User: The target is a YkgJ family cysteine cluster protein from Pyrolobus fumarii.

Target sequence: MVHMPCRLYGCEKCCYETRMPLTRSDMERLENLGYSRDYFAICDDAECRLRNIEGHCVFLEPGEGCRIYPQRPLGCRIYPVICVEGEGLAVDAYCPIAHLALHLLEARQDLVKRIALVITREYGVPCPARIVGIVHTG

Starting nanobody, numbered sequentially: QVQLQESGGGLVQAGGSLRLSCAASGSTSGINSMGWYRQAPGKQREFVAISMPRRTDYAGSVKGRFTISRDNAKNTVYLQMNSLEPEDTAVYYCNVDRGVTLYWGQGTQVTVSA

A model of the two together, with the target as the first chain:
């Protein structure tokens, strides 16, 4: 699975005020690690999302990074890459490694195809395998 | 799936004002940011303004003239455009971010005549 290299650059920005949607597979994996759903997720009728505590993801140890880094939810592993529904992959300018992520996508068409397929499969959102560019989401 | 409906565009003389609206429907839980982009003929789509839970941001060319606001209860974002200039003529698109995915509206035309 693709992992964007946030830890190599010491960045924790996306773990603050997270609303990362969790797949069923994400939740099962975290439960198998011993975490209760109520600890890590906020759910409604439609979906579950990562829980925050004191303004950051429950799994973030500020200054030390994510304590479940190898088992991060799918969305966390691919961020700053996101999908413009029906159009393709974009990179979120909010992330300090956005330029690196865009360069990686431009150099690796196989990554573009894999990420687009995974998003389509796991989130059920049409995601063509092409690069849209940089977007500003927050 | 999220559907976005923009409204409020039209023809206005330079110096005038318009207020755009964009209502989100469908799977609206988990909407993080809502924003506005625009595309003039022959140009690339460009950022205008974004509303995030705790901050807003604007393109330099519209700062001071445009104001974004949002009604979370209605899942609706607004763009108040004052002191319009002919260079503001474009199709204005709203977008919505749900973390892993981003959705675009179909756009609303704004035309500013001299």
């Amino acid at each position: 699975m693709v992992h964007m290299p946030c830890r190599l650059y010491g960045c924790e920005k996306c773990c603050y005020e997270t609303r990362m949607p969790l797949t069923r597979s994400d939740m099962e994996r975290l439960e198998n690690l011993g975490y209760s759903r109520d600890y890590f997720a906020i759910c409604d009728d439609a979906e579950c999302r990562l829980r925050n505590i004191e303004g950051h993801c429950v799994f973030l140890e500020p200054g030390e990074g994510c304590r479940i880094y190898p088992q991060r939810p799918l969305g966390c592993r691919i961020y700053p890459v996101i999908c413009v529904e029906g159009e393709g992959l974009a990179v979120d300018a909010y992330c300090p490694i956005a330029h690196l992520a865009l360069h990686l996508l431009e150099a690796r068409q196989d990554l573009v195809k894999r990420i687009a397929l995974v998003i389509t499969r796991e989130y059920g959102v049409p995601c063509p395998a092409r690069i849209v560019g940089i977007v500003h989401t927050g | 799936q999220v559907q976005l409906q923009e409204s409020g565009g039209g023809l206005v003389q330079a110096g005038g004002s318009l207020r755009l609206s964009c209502a989100a429907s469908g799977s609206t839980s988990g909407i993080n940011s809502m924003g506005w982009y625009r595309q003039a003929p022959g140009k690339q789509r460009e950022f205008v303004a974004i509303s995030m839970p705790r901050r807003t941001d604007y393109a330099g060319s519209v700062k001071g003239r445009f104001t974004i606001s949002r009604d979370n209860a209605k899942n609706t974002v607004y763009l108040q455009m004052n002191s319009l200039e002919p260079e503001d003529t474009a199709v204005y698109y709203c977008n919505v971010d749900r973390g892993v995915t981003l959705y675009w509206g179909q756009g609303t035309q704004v035309t500013v005549s001299a």

Expert: Every structure and effect described here comes from a computed prediction, not a measurement.

User: Does binding rise after mutating the nanobody's R to K at position 98, T to L at 101 and L to A at 102?

Expert: No, it is predicted to fall. Neither the starting design nor this CDR3 variant settles into a reliable pose, so there are no contacts to explain the drop. The starting design stays.

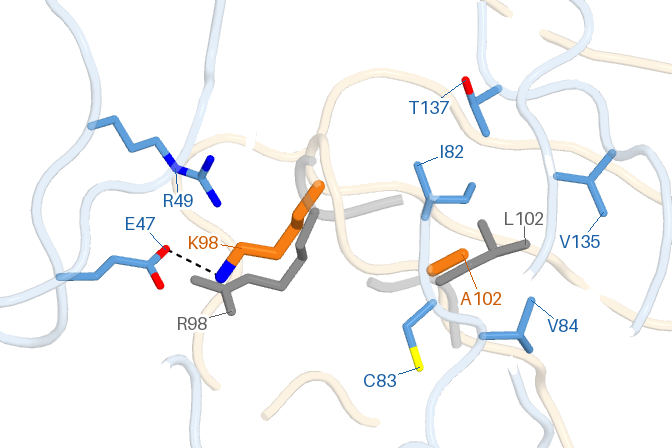
R to K at 98 and L to A at 102 near target E47, C83 and V84, with old side chains gray, new ones orange and target residues blue. Only one of the repeated predictions is pictured each time, with dashes for its possible hydrogen bonds; the description keeps to bonds found in a majority of the models.

User: Is it deleterious to combine D to G at position 97, R to K at 98 and L to A at 102?

Expert: No, it is predicted to be highly advantageous, and this becomes the best design so far. A defined pose appears. The binder's K98 forms a salt bridge with target E47 and rests against P21. Its A102 lies against target V84 and makes backbone-to-backbone hydrogen bonds with C83 and E85, much as neighboring strands pair. G97 only grazes target T137. The previous candidate shares the mutations at 98 and 102, so those alone may not suffice. Glycine might let the loop bend into place, but its contribution is not isolated.

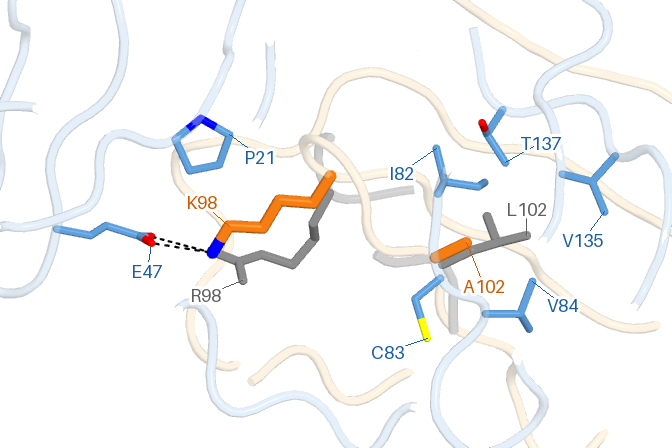
R to K at 98 and L to A at 102, with target P21, E47, C83 and V84.

User: Would S to I at position 27, V to F at 100 and A to M at 102 tighten or loosen the grip?

Expert: Loosen it greatly, by prediction, and the pose is no longer dependable. Binder S27 only skims target E47, but V100 fills a largely hydrophobic pocket of target G75, I78, Y79, I82, I119 and Y123 while pairing its backbone with C83. Larger side chains at 100 and 102 may crowd this snug stretch, though the blame cannot be divided.

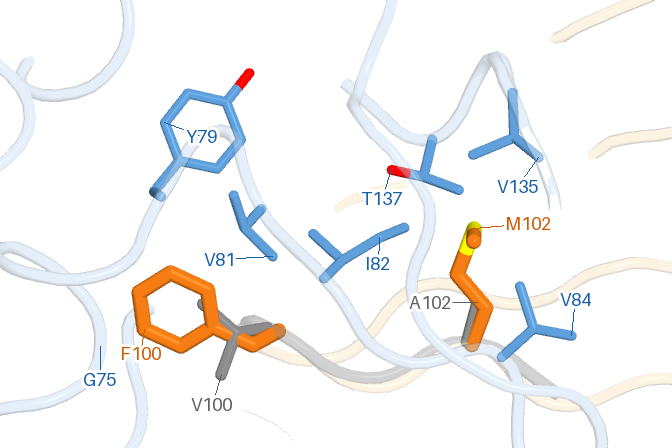
V to F at 100 and A to M at 102, overlaid on the earlier pose beside target Y79, I82 and V84.

User: Does binding rise with only A to L at position 102?

Expert: No, predicted binding falls sharply. Restoring the original leucine is enough to leave the pose uncertain. Alanine fits against target V84, and leucine probably holds the chains too far apart for the backbone bonds to C83 and E85.

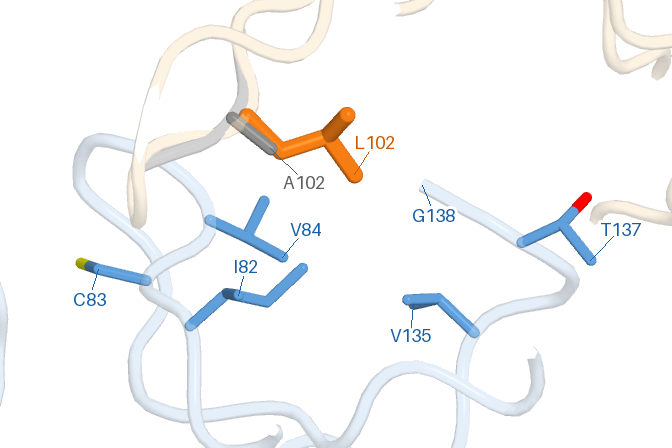
A to L at 102, with target I82, C83 and V84.

User: Is S to D at position 29 deleterious?

Expert: Yes, severely so in the prediction, with no convincing pose left. S29, in CDR1, sits against target E47 and makes a backbone hydrogen bond to R49. Aspartate would put a negative charge beside that glutamate, so repulsion is a likely cause.

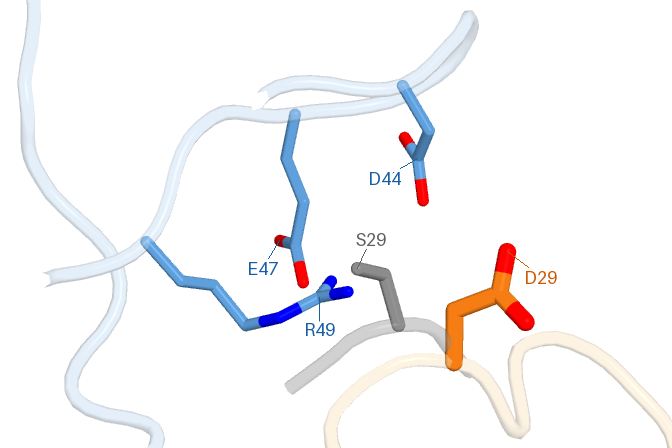
S to D at 29, with target D44, E47 and R49.

User: Would G to D at position 30, I to N at 50 and M to Q at 52 tighten or loosen the grip?

Expert: Loosen it, in the model. Where binder G30 makes only glancing contact, D30 gains a salt bridge with target R49 but also approaches the like-charged E47. In CDR2, N50 keeps target H136 but loses T137, and Q52 keeps G138 but loses Y94. The binder's S29 and I31 also give up backbone bonds to R49 and R19. New hydrogen bonds from S27 and S29 apparently do not compensate.

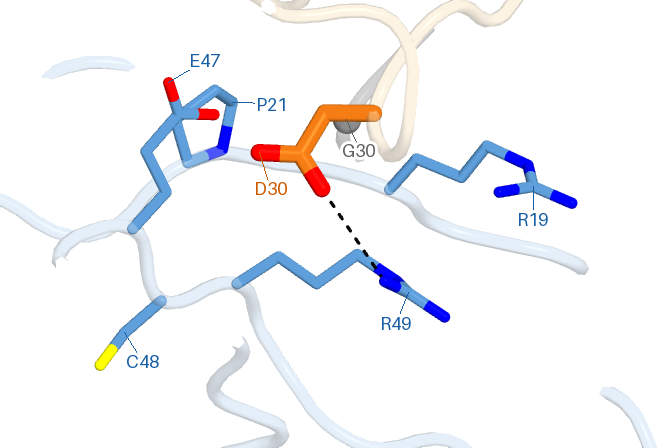
G to D at 30, with target R19, E47 and R49.

User: Does binding rise after P to Q at position 53, R to F at 55 and A to N at 102?

Expert: No, it is expected to drop steeply, and no reliable pose emerges. Binder P53 normally leans on target E17, and R55 on Y94. Removing R55's positive charge near target K13 could be welcome, but losing proline may slacken CDR2, and asparagine enlarges position 102, where leucine is poorly tolerated. Any of the three could contribute.

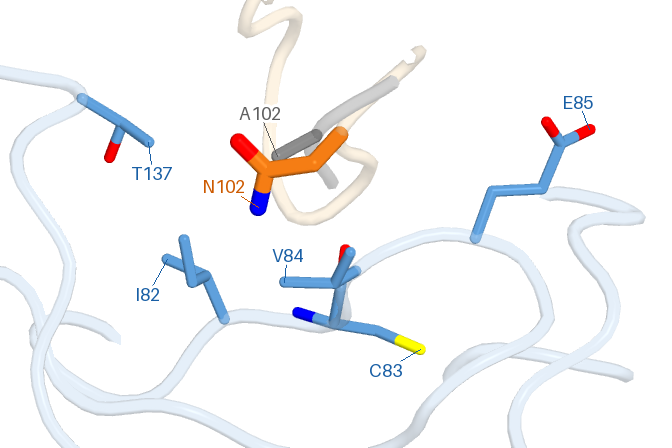
A to N at 102, overlaid on the earlier pose beside target C83, V84 and E85.

User: Is the combination of I to V at position 31, N to G at 32 and I to N at 50 deleterious?

Expert: Yes, it is predicted to be. The binder loses I31's backbone bond to target R19 and N32's hydrogen bond to the G138 backbone, and both replacements merely brush R19. N50 trades packing against target H136 and T137 for a hydrogen bond to the H136 backbone. Binder R54 gains a salt bridge with E17, but the weaker CDR1 anchoring and lost packing plausibly outweigh it.

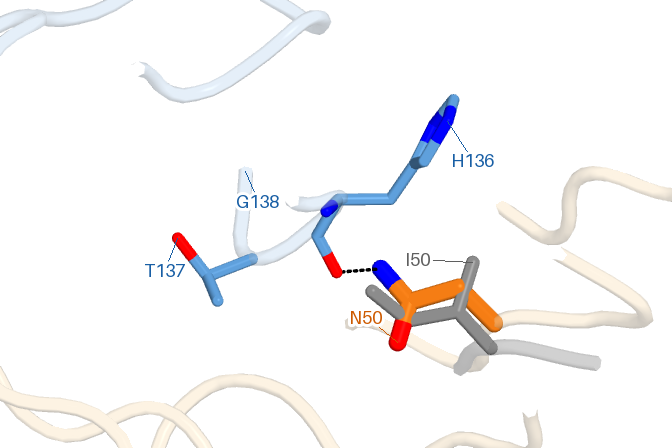
I to N at 50, with target H136, T137 and G138.

User: Would Y to A at position 103 tighten or loosen the grip?

Expert: The prediction is that it loosens. Binder Y103 lies against target E85, which alanine hardly reaches. Other contacts shift too, including the loss of the salt bridge from framework R45 to target E87. The tyrosine may help steady this edge of the interface.

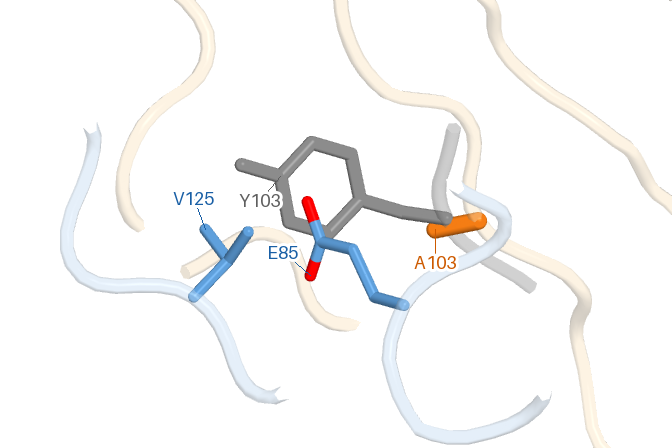
Y to A at 103, with target E85 and V125.

User: Does binding rise after R to L at position 54, V to T at 100 and A to N at 102?

Expert: No, computed binding falls a long way, and the pose becomes uncertain. Binder R54 ordinarily rests on target Y16 and E17. Threonine matches valine's shape but would bring a hydroxyl into the greasy pocket, while asparagine again adds bulk at 102. Both are plausible liabilities, though neither is tested alone.

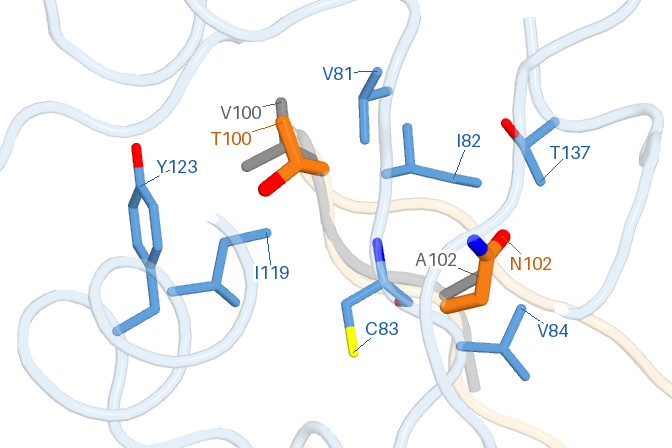
V to T at 100 and A to N at 102, overlaid on the earlier pose beside target I82, V84 and Y123.

User: Is Y to K at position 103 deleterious?

Expert: No, it is predicted to be about neutral, and the best design so far keeps its tyrosine. Lysine lies against target E85 as tyrosine does, with no salt bridge appearing. Given the result with alanine, reach seems to matter here more than an aromatic ring.

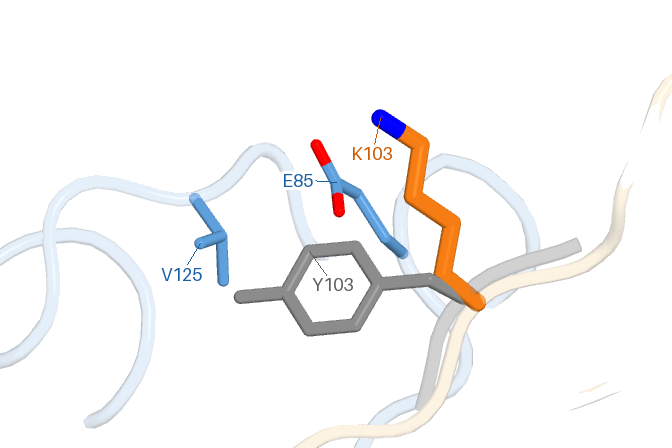
Y to K at 103, with target E85 and V125.

User: Would T to S at position 28, I to P at 31 and M to L at 52 tighten or loosen the grip?

Expert: Loosen it markedly, according to the model, which finds no trustworthy pose. Binder T28 scarcely meets target E47, but I31 makes a backbone bond to R19, and M52 nestles against Y94 and G138. Proline lacks an amide hydrogen and restricts the backbone, so it may distort CDR1. Branched leucine may also fit less well than flexible methionine.

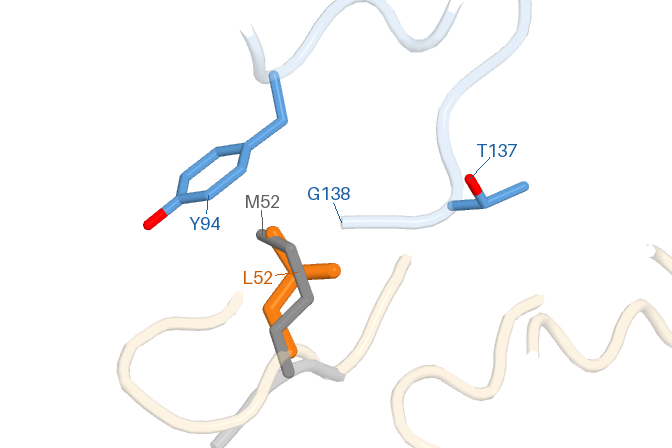
M to L at 52, overlaid on the earlier pose beside target Y94, T137 and G138.

User: Does binding rise with only T to L at position 101?

Expert: Yes, predicted binding rises, making this the best design so far. Binder T101 contacts only target V125, whereas leucine also reaches Y123, probably covering more of the hydrophobic rim of the pocket. Framework Y37 gains a hydrogen bond to target H136, although V100 loses touch with I119. The same mutation appears in the unsuccessful first candidate, so its value may depend on a loop that is already seated.

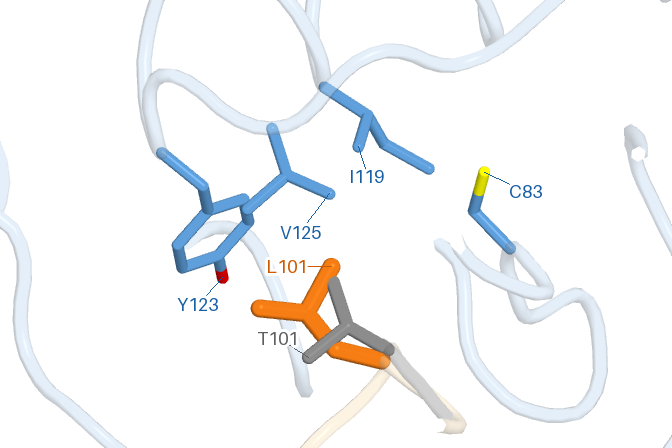
T to L at 101, with target I119, Y123 and V125.

User: Is S to T at position 33 deleterious?

Expert: Yes, the predicted loss is large. Threonine keeps serine's hydrogen bond to the backbone of target T137 and adds packing against T137 and G138. However, binder S29 loses its hold on E47, and I31 its backbone bond to R19. The extra methyl group may push CDR1 out of position, costing more than it gains locally.

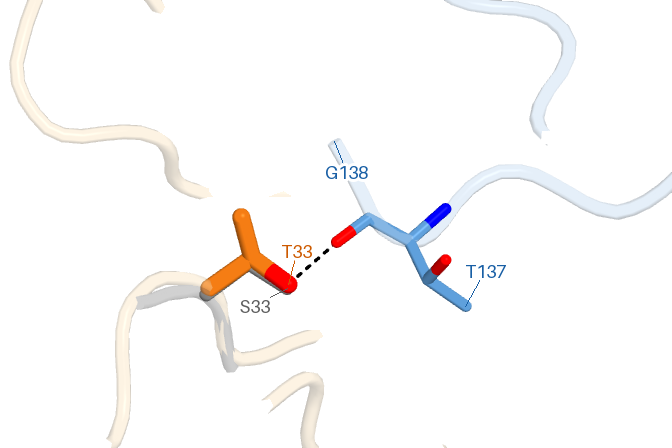
S to T at 33, with target T137 and G138.

User: Would I to E at position 50, P to H at 53 and V to Q at 100 tighten or loosen the grip?

Expert: It is expected to loosen drastically, with no credible pose. Binder I50 packs against target H136 and T137, P53 against E17, and V100 into the pocket. All three become polar or charged, and such groups are costly to bury without partners. That is a likely explanation, though it singles out no one mutation.

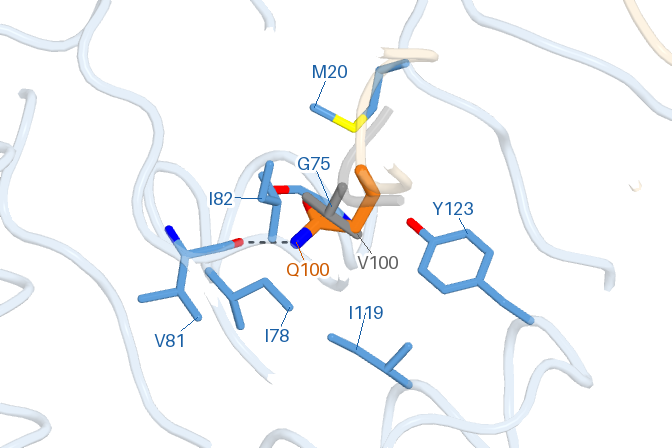
V to Q at 100, overlaid on the earlier pose beside target I78, I82 and Y123.

User: Does binding rise after G to D at position 30, I to V at 31 and S to R at 33?

Expert: No, it falls heavily in the prediction. Binder D30 now touches target P21 but sits near the negative E47, and V31 loses the backbone bond to R19. R33 keeps the bond to target T137 and adds packing, yet S29 loses its backbone bonds to E47 and R49. The resemblance to threonine at 33 suggests that CDR1 is again displaced.

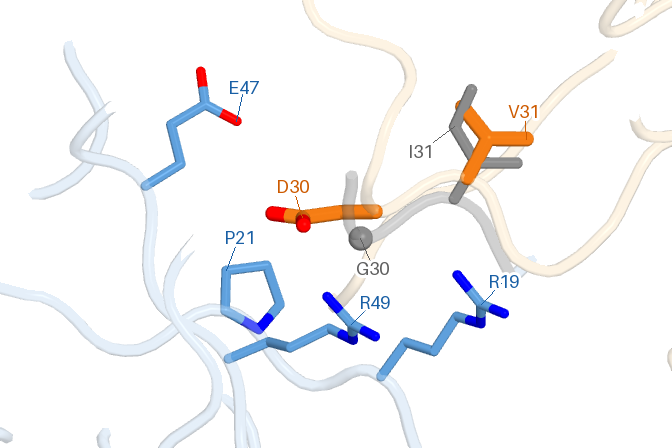
G to D at 30 and I to V at 31, with target R19, P21, E47 and R49.

User: Which design is best overall, and what does this target want from a binder?

Expert: The best carries D to G at position 97, R to K at 98, T to L at 101 and L to A at 102. It is predicted to bind far better than the start, with moderate confidence in the interface.

Its sequence: QVQLQESGGGLVQAGGSLRLSCAASGSTSGINSMGWYRQAPGKQREFVAISMPRRTDYAGSVKGRFTISRDNAKNTVYLQMNSLEPEDTAVYYCNVGKGVLAYWGQGTQVTVSA

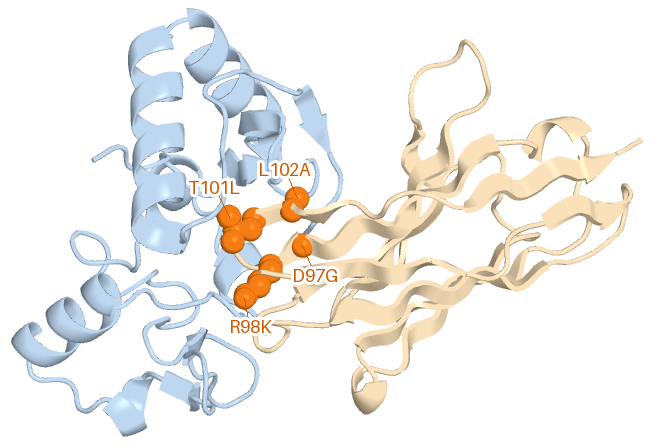
The whole final complex, with the target pale blue, the binder pale orange and side chains that differ from the start as orange spheres.

The predictions favor a CDR3 whose backbone pairs with target C83 and E85. That loop has valine at 100 in the hydrophobic pocket, leucine at 101 against target Y123 and V125, a small alanine at 102 against V84, and a long side chain at 103 reaching E85. Glycine at 97 and lysine at 98, which pairs with target E47, accompany this pose, though neither is tested alone.

In CDR1, they favor small serines at 29 and 33, with the loop's backbone bonds to target R19, E47 and R49 intact. In CDR2, they lean toward keeping nonpolar I50 against target H136 and T137, and M52 against Y94 and G138.

The clearest things to avoid are extra bulk at 33 or 102, a negative charge at 29 and trimming 103 to alanine. Larger or polar residues at 100 and aspartate at 30 also look unfavorable, although that evidence comes only from combined mutations.